# Shaping an antibody against a viral terminase

A tyrosine on a helix, surrounded by side chains from both antibody domains, is the landmark of this site. The target is a terminase from a viral metagenome, possibly a single domain of it, and the binder is an antibody Fv.

Target sequence: MQKIEERFLTLLRSNRLHAFYAAHRILDDIGTSVLYIAARELVSRARYLYITDTLEKAECANQMASQIVAVLDSRNQDVSELNADITKNLQMF

Starting design: VH: QVQLQQPGAELVKPGASVKLSCKASGYIDQLTLINWVKQRPGQGLEWIGNIVLVDGFKHYNEKFKNKATLTVDTSSSTAYMQLSSLTSDDSAVYYCANEKRDEDYWGQGTLVTVSA VL: DIVMTQAAPSVPVTPGESVSISCRSSKSLDTDDGSVLLYWFLQRPGQSPQLLIYRATNRASGVPDRFSGSGSGTAFTLRISRVEAEDVGVYYCLQGTEFPYTFGAGTKLELK

The two are predicted to dock like this:
Amino acid sequence: MQKIEERFLTLLRSNRLHAFYAAHRILDDIGTSVLYIAARELVSRARYLYITDTLEKAECANQMASQIVAVLDSRNQDVSELNADITKNLQMF
Amino acid sequence: QVQLQQPGAELVKPGASVKLSCKASGYIDQLTLINWVKQRPGQGLEWIGNIVLVDGFKHYNEKFKNKATLTVDTSSSTAYMQLSSLTSDDSAVYYCANEKRDEDYWGQGTLVTVSA
Amino acid sequence: DIVMTQAAPSVPVTPGESVSISCRSSKSLDTDDGSVLLYWFLQRPGQSPQLLIYRATNRASGVPDRFSGSGSGTAFTLRISRVEAEDVGVYYCLQGTEFPYTFGAGTKLELK
């Protein structure tokens, strides 16, 4: 795993709005497999943040998952399950 | 309202493992989060980790990463914590608690006694 | 790890008095959106812990209004007005701002 990808995952796991914005700026530099794993984790993290923190952070994590899905889609990856889960989160919030 | 059922006691030998259950009943949804807490006799509370019941998303206190393993069985609405390589320091009451945004619900705790 | 300090291990009280229990964190518990992820629990003798206050200032469902929480940043207070016999037990603060979640060591409220 490259150092930029380690930083990307560290940012997403910090549960801070600033870190989500920083992670967004480097999306195009992240490998496809790392992006898929990150999006999957963010779907679960959005639910976790909704329970334990704030709606704003939960929505930001879910929107970050959607941004990652857009990149994965542009790379011809199957994003149908991720999109369904992202939509399900929005319906819960 | 969620209710959490834990067995009352477990007697185990040093070096063994034990798997503690926390069965959730009542209103259970995709946002059911179970925290695990240790309390040694006459002492304070210590957070072990937590797990989301629906998808198994979990976090560990680093102190317990090599001691505790958190899992869920979604079909039975049961969270589990396995404690490995038991020593006398592991003798304690172990609580599970359902954390919601504005309330929580605690099980009655399981007393684990590690005795030769 | 964030260290939660409850400086008083016990506080003796006479029924009807008001008391305050303090908790300090080694790091600010404020979040980006202004929420403060600080919680207060009471553990009565022989019972599971019970949530009293969530997010520093909000009373949990069913908690009497003689319990109130205040504070932000690194300093927090649980106030109990007109203490009753049923309030005897150990009071814990808990931070949920970052992993691992950490409790204070507890403050025992006991009748004089």

All structures and binding changes here are computed, not measured. Numbering is sequential along each chain; binder residues are marked VH or VL, and unmarked residues belong to the target.

## Around Tyr48 and Ile51

What does VH Asn50Ile + VH His59Asp + VH Arg101Val do to the starting design? Predicted binding is weaker. VH Asn50 and VH His59 originally lie against Tyr48, the landmark tyrosine, with the asparagine hydrogen-bonding to it, while VH Arg101 bonds to the backbone of Tyr50 and Asp53. The variant has no reliable pose, but isoleucine and valine side chains cannot make those bonds, which may contribute.

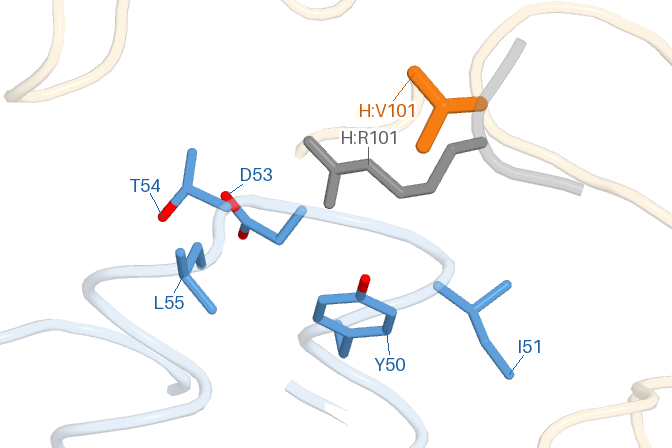
VH Arg101Val is overlaid on the earlier pose near Tyr50, Ile51 and Asp53, with the old side chain gray, the new one orange and target residues blue. Here and below, any dashes link polar atoms that lie close in one sampled model; the text counts only contacts that most of the models share.

How does VH Phe57Tyr + VH Glu99Gln + VH Arg101Lys compare? It scores about level with the start, which is retained. VH Tyr57 adds a hydrogen bond to Glu41, and VL Asp32 gains a salt bridge with Arg16, but VH Lys101 lacks the arginine's bonds to the target backbone. VH position 99 stays marginal. Gains and losses may cancel.

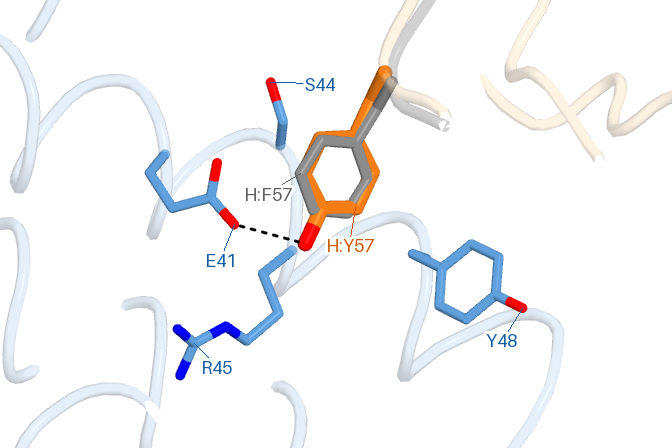
VH Phe57Tyr is shown with Glu41, Ser44, Arg45 and Tyr48.

What follows from VH Leu31Tyr + VL Arg55Tyr? The pair is computed to be unfavorable. VH Leu31 nestles among Arg47, Tyr50, Ile51 and Met92, and VL Arg55 hydrogen-bonds to the Asp53 backbone. Crowding at the first spot or a lost bond at the second is plausible, though the variant cannot be placed with confidence.

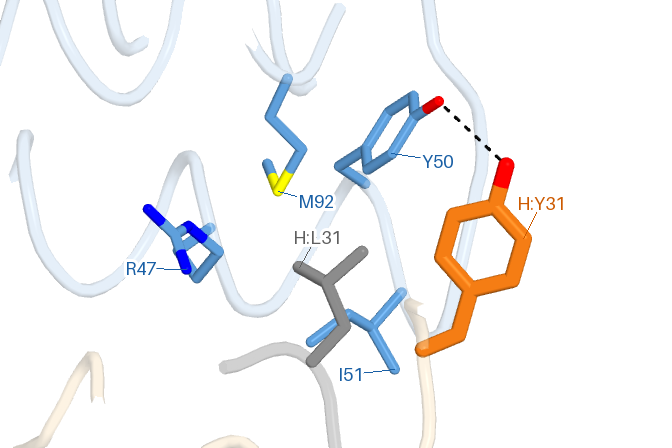
VH Leu31Tyr appears among Arg47, Tyr50, Ile51 and Met92.

And VH Leu31Ile + VH Phe57Arg? This variant scores below the start. Isoleucine branches closer to the backbone than leucine, while arginine replaces a ring lying across Glu41, Ser44, Arg45 and Tyr48. Either could disturb packing, but no dependable structure shows which.

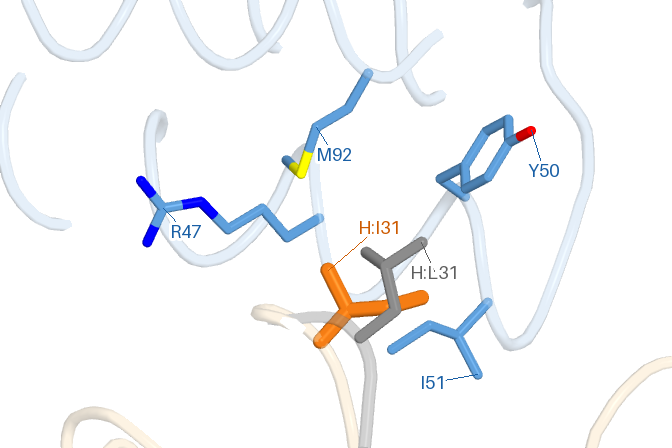
VH Leu31Ile is superimposed on the earlier pose beside Arg47, Tyr50, Ile51 and Met92.

## The Arg47, Lys88 and Met92 side

What happens with VH Leu33Val + VH Val54Tyr? Predicted binding is far stronger, making this the best design so far. In CDR-H2, VH Val54 has no lasting contact, whereas the tyrosine reaches Arg47 and Met92 and hydrogen-bonds to Lys88. In CDR-H1, VH Val33 keeps the leucine's contacts with Tyr48 and Ile51 and adds Thr52. VH Glu99 also meets Thr52, and VH Arg101 trades packing on Ile51 for a bond between their backbones. The smaller valine may allow closer seating, although the two swaps share the credit.

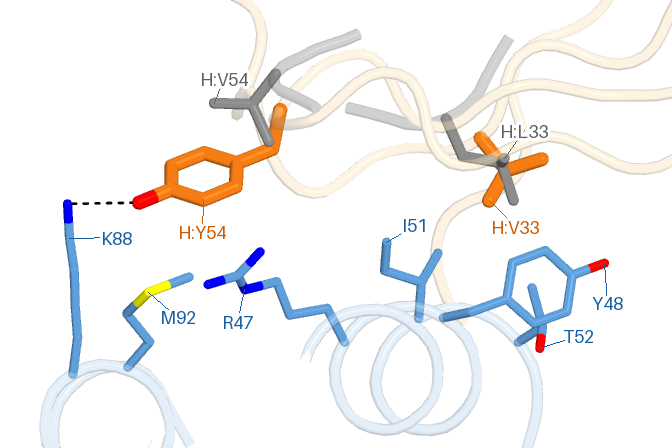
VH Leu33Val + VH Val54Tyr is shown with Arg47, Tyr48, Ile51, Thr52, Lys88 and Met92.

How does a larger ring, VH Tyr54Trp, fare? Predicted affinity is far lower than for the best design so far. Tryptophan rests against Arg47 and Lys88 but loses the Lys88 hydrogen bond and the Met92 contact. This single swap suggests that tyrosine's hydroxyl and shape matter beyond aromaticity alone.

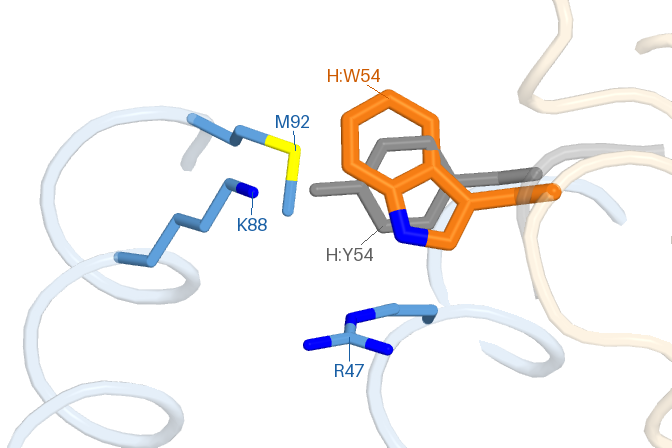
VH Tyr54Trp is drawn beside Arg47, Lys88 and Met92.

What about VH Leu31Phe alone? The calculation strongly disfavors it and yields no trustworthy pose. Both side chains are hydrophobic, so the space among Arg47, Tyr50, Ile51 and Met92 probably selects for leucine's shape, a reading consistent with the tyrosine and isoleucine variants.

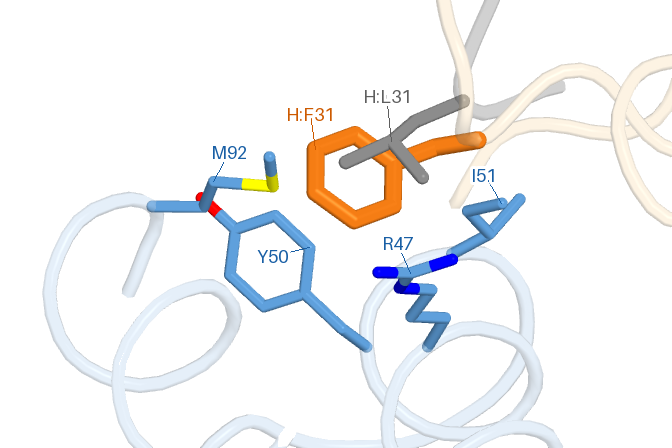
VH Leu31Phe is shown among Arg47, Tyr50, Ile51 and Met92.

Where does VH Tyr54Lys + VH Phe57Tyr + VL Asp30Phe land? It scores far below the best design so far, and its placement is uncertain. Lysine removes the ring at VH position 54 and may be repelled by Arg47 and Lys88. VL Asp30 only grazes Arg16 beforehand, but a bulky replacement could also matter.

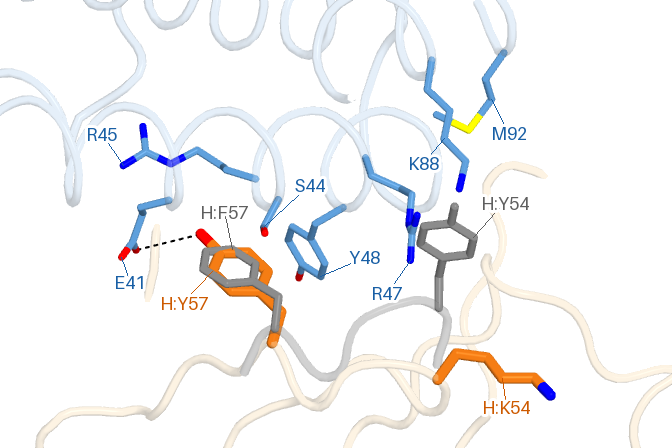
VH Phe57Tyr + VH Tyr54Lys appears with Glu41, Arg47, Tyr48, Lys88 and Met92.

## CDR-L1 and the rim of Tyr48

What is the effect of VL Ser35Ala + VL Tyr39Asp? Predicted binding is much weaker. Alanine lacks the hydroxyl that bonds VL Ser35 to Asp53, and VL Asp39 gives up the tyrosine's faint contact with Thr52. VH Val33 also loses Thr52, and VH Arg101 stops packing against Tyr50, suggesting that the disturbance spreads across both domains.

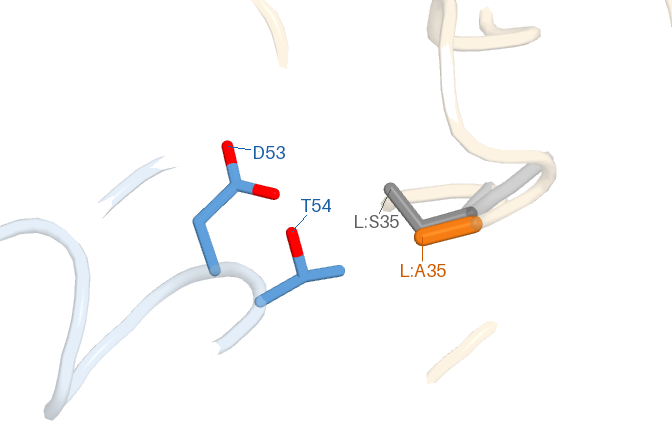
VL Ser35Ala is drawn next to Asp53 and Thr54.

How does VH Thr32Ile + VH Val33Ile + VH Phe57Met do? It is computed to be highly unfavorable. VH Ile33 misses Thr52, VH Met57 misses Glu41, and VH position 32 still just brushes Ile51. Other contacts shift both ways: at Tyr48, VH Val52 gains packing while VH Asn50 loses it. Extra bulk at VH position 33 or loss of the flat ring at VH position 57 may spoil the fit.

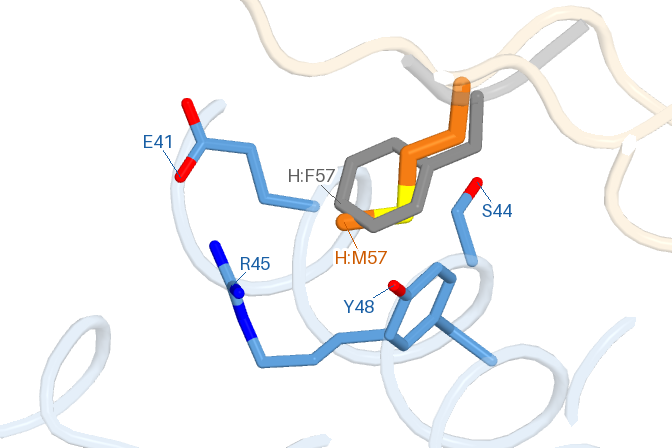
VH Phe57Met is shown with Glu41, Ser44, Arg45 and Tyr48.

What comes of VH Tyr54Leu + VH Phe57Leu + VL Asp32Ser? Predicted affinity is much lower, and no convincing pose emerges. Two well-packed rings disappear, along with the hydroxyl that can bond to Lys88. These seem likelier causes than losing VL Asp32, which only skims Arg16, Leu17 and His18.

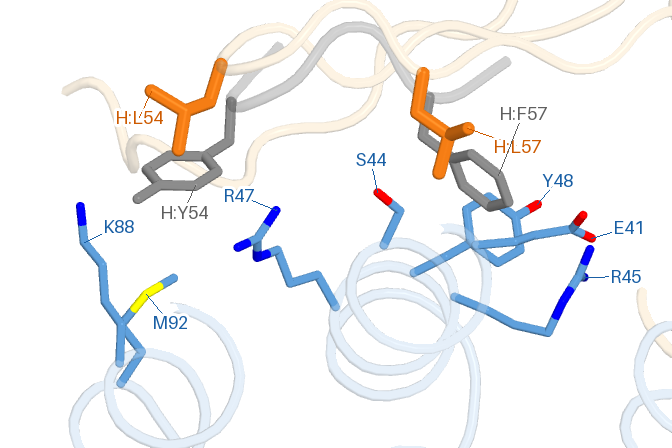
VH Phe57Leu + VH Tyr54Leu is laid over the earlier pose near Arg45, Arg47, Tyr48, Lys88 and Met92.

What does VH Phe57Tyr do by itself? Predicted binding is essentially unchanged, so phenylalanine stays. The ring keeps its packing and the hydroxyl bonds to Glu41, while VL Asp32 again pairs with Arg16. Those gains may be offset as VH Val33 leaves Thr52 and VL Ser35 loses its bond to Asp53.

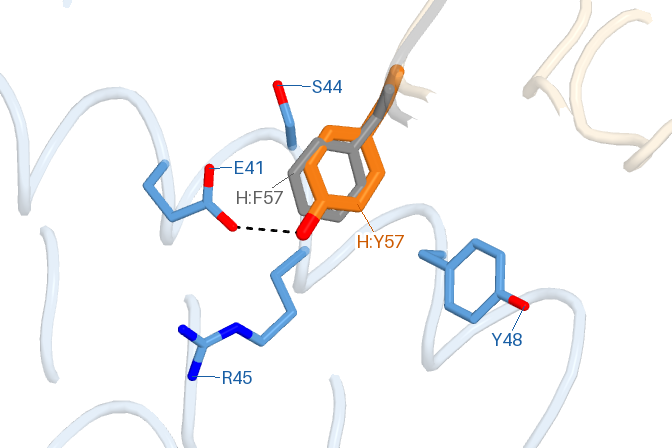
VH Phe57Tyr appears beside Glu41, Ser44, Arg45 and Tyr48.

And VL Phe99His, in CDR-L3? The calculation favors it, and it is carried forward. Histidine keeps a ring against Tyr48 and adds a hydrogen bond to it, probably suiting a partner that is both aromatic and polar. VH Val52 also comes against Tyr48. VL Ser35 loses its bond to Asp53, so that bond appears dispensable.

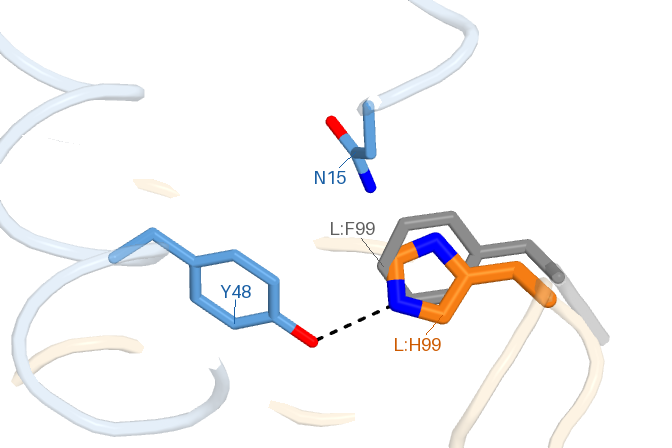
VL Phe99His is shown with Asn15 and Tyr48.

## CDR-H3 and the stretch from Tyr50 to Lys57

How does VH Tyr54Arg + VH Glu99Asp compare? It scores far below the best design so far. With no settled pose, the reasons are tentative: arginine brings positive charge toward Arg47 and Lys88 in place of tyrosine's packing and bond, and the shorter aspartate may not reach Thr52 as glutamate does.

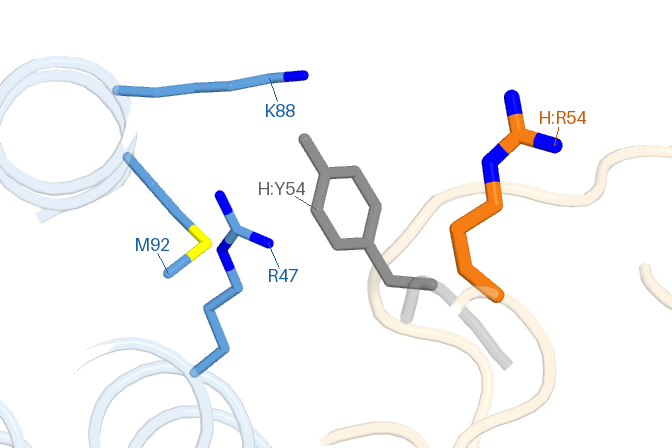
VH Tyr54Arg is drawn with Arg47, Lys88 and Met92.

What results from VH Ile34Thr + VH Arg101His + VL Thr31Ser? Predicted affinity is higher, and all three swaps join the best design so far. VH His101 preserves the bonds to the Tyr50 and Ile51 backbone and the packing on Tyr50, though not on Ile51. VL Ser31 hydrogen-bonds to Lys57, which the threonine hardly reaches, and VL Asp33 shifts its packing from Thr54 to Leu17. VH position 34 has no steady contact either way. The new bond may help, but no swap is isolated.

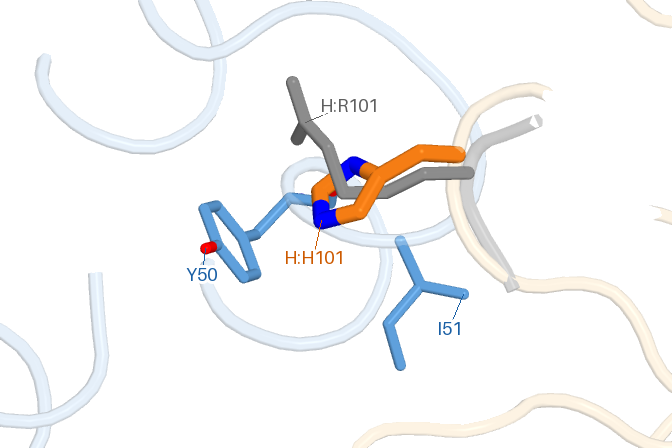
VH Arg101His is shown beside Tyr50 and Ile51.

What about VL Asp30Ser + VL Asp33Ile + VL His99Ser? Predicted binding is far weaker, and the complex cannot be modelled reliably. Replacing VL Asp33 removes a negative charge near Asp53 and Glu56, but also a hydrogen-bond partner for Thr54. VL Ser99 lacks the ring that meets Tyr48, while VL Asp30 has little contact to lose. The losses may outweigh any relief from repulsion.

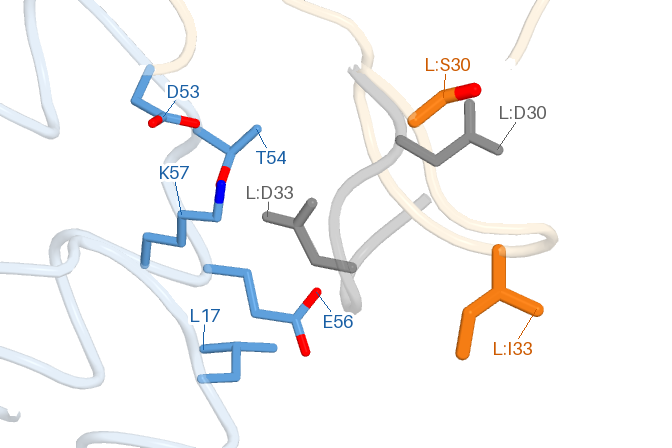
VL Asp33Ile + VL Asp30Ser is overlaid on the earlier pose with Leu17, Asp53, Thr54, Glu56 and Lys57.

## The whole interface

The overall best design carries VH Leu33Val + VH Ile34Thr + VH Val54Tyr + VH Arg101His + VL Thr31Ser + VL Phe99His. Its predicted binding is far stronger than the start's, and its interface is modelled with confidence.

Final design: VH: QVQLQQPGAELVKPGASVKLSCKASGYIDQLTVTNWVKQRPGQGLEWIGNIVLYDGFKHYNEKFKNKATLTVDTSSSTAYMQLSSLTSDDSAVYYCANEKHDEDYWGQGTLVTVSA VL: DIVMTQAAPSVPVTPGESVSISCRSSKSLDSDDGSVLLYWFLQRPGQSPQLLIYRATNRASGVPDRFSGSGSGTAFTLRISRVEAEDVGVYYCLQGTEHPYTFGAGTKLELK

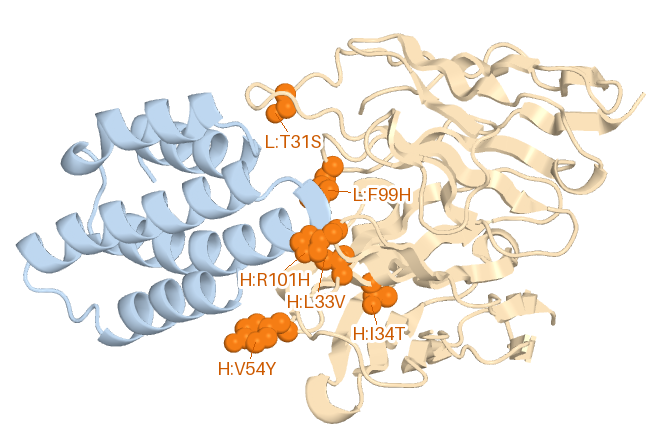
The final complex shows the target in pale blue and the binder in pale orange, with side chains that differ from the start as orange spheres.

The predictions favor surrounding Tyr48 with both packing and hydrogen bonds: a compact VH Val33, phenylalanine or tyrosine at VH position 57, and polar partners in VH Asn50, VL His99 and VL Tyr101. Beside Arg47 and Met92 they favor VH Leu31 and VH Tyr54, which also bonds to Lys88, while VH Asp55 supplies a salt bridge to Arg47. Farther along, the preferred design holds the Tyr50 and Ile51 backbone through VH His101 and reaches Lys57 with the small, polar VL Ser31.

The clearest things to avoid, by calculation, are phenylalanine at VH position 31 and tryptophan at VH position 54. Combined swaps argue less directly against positive charge or leucine at VH position 54, nonaromatic residues at VH position 57, and stripping polar contacts from around Tyr48 and Thr54. An added hydrogen bond does not guarantee higher predicted affinity, since contacts elsewhere can shift with it.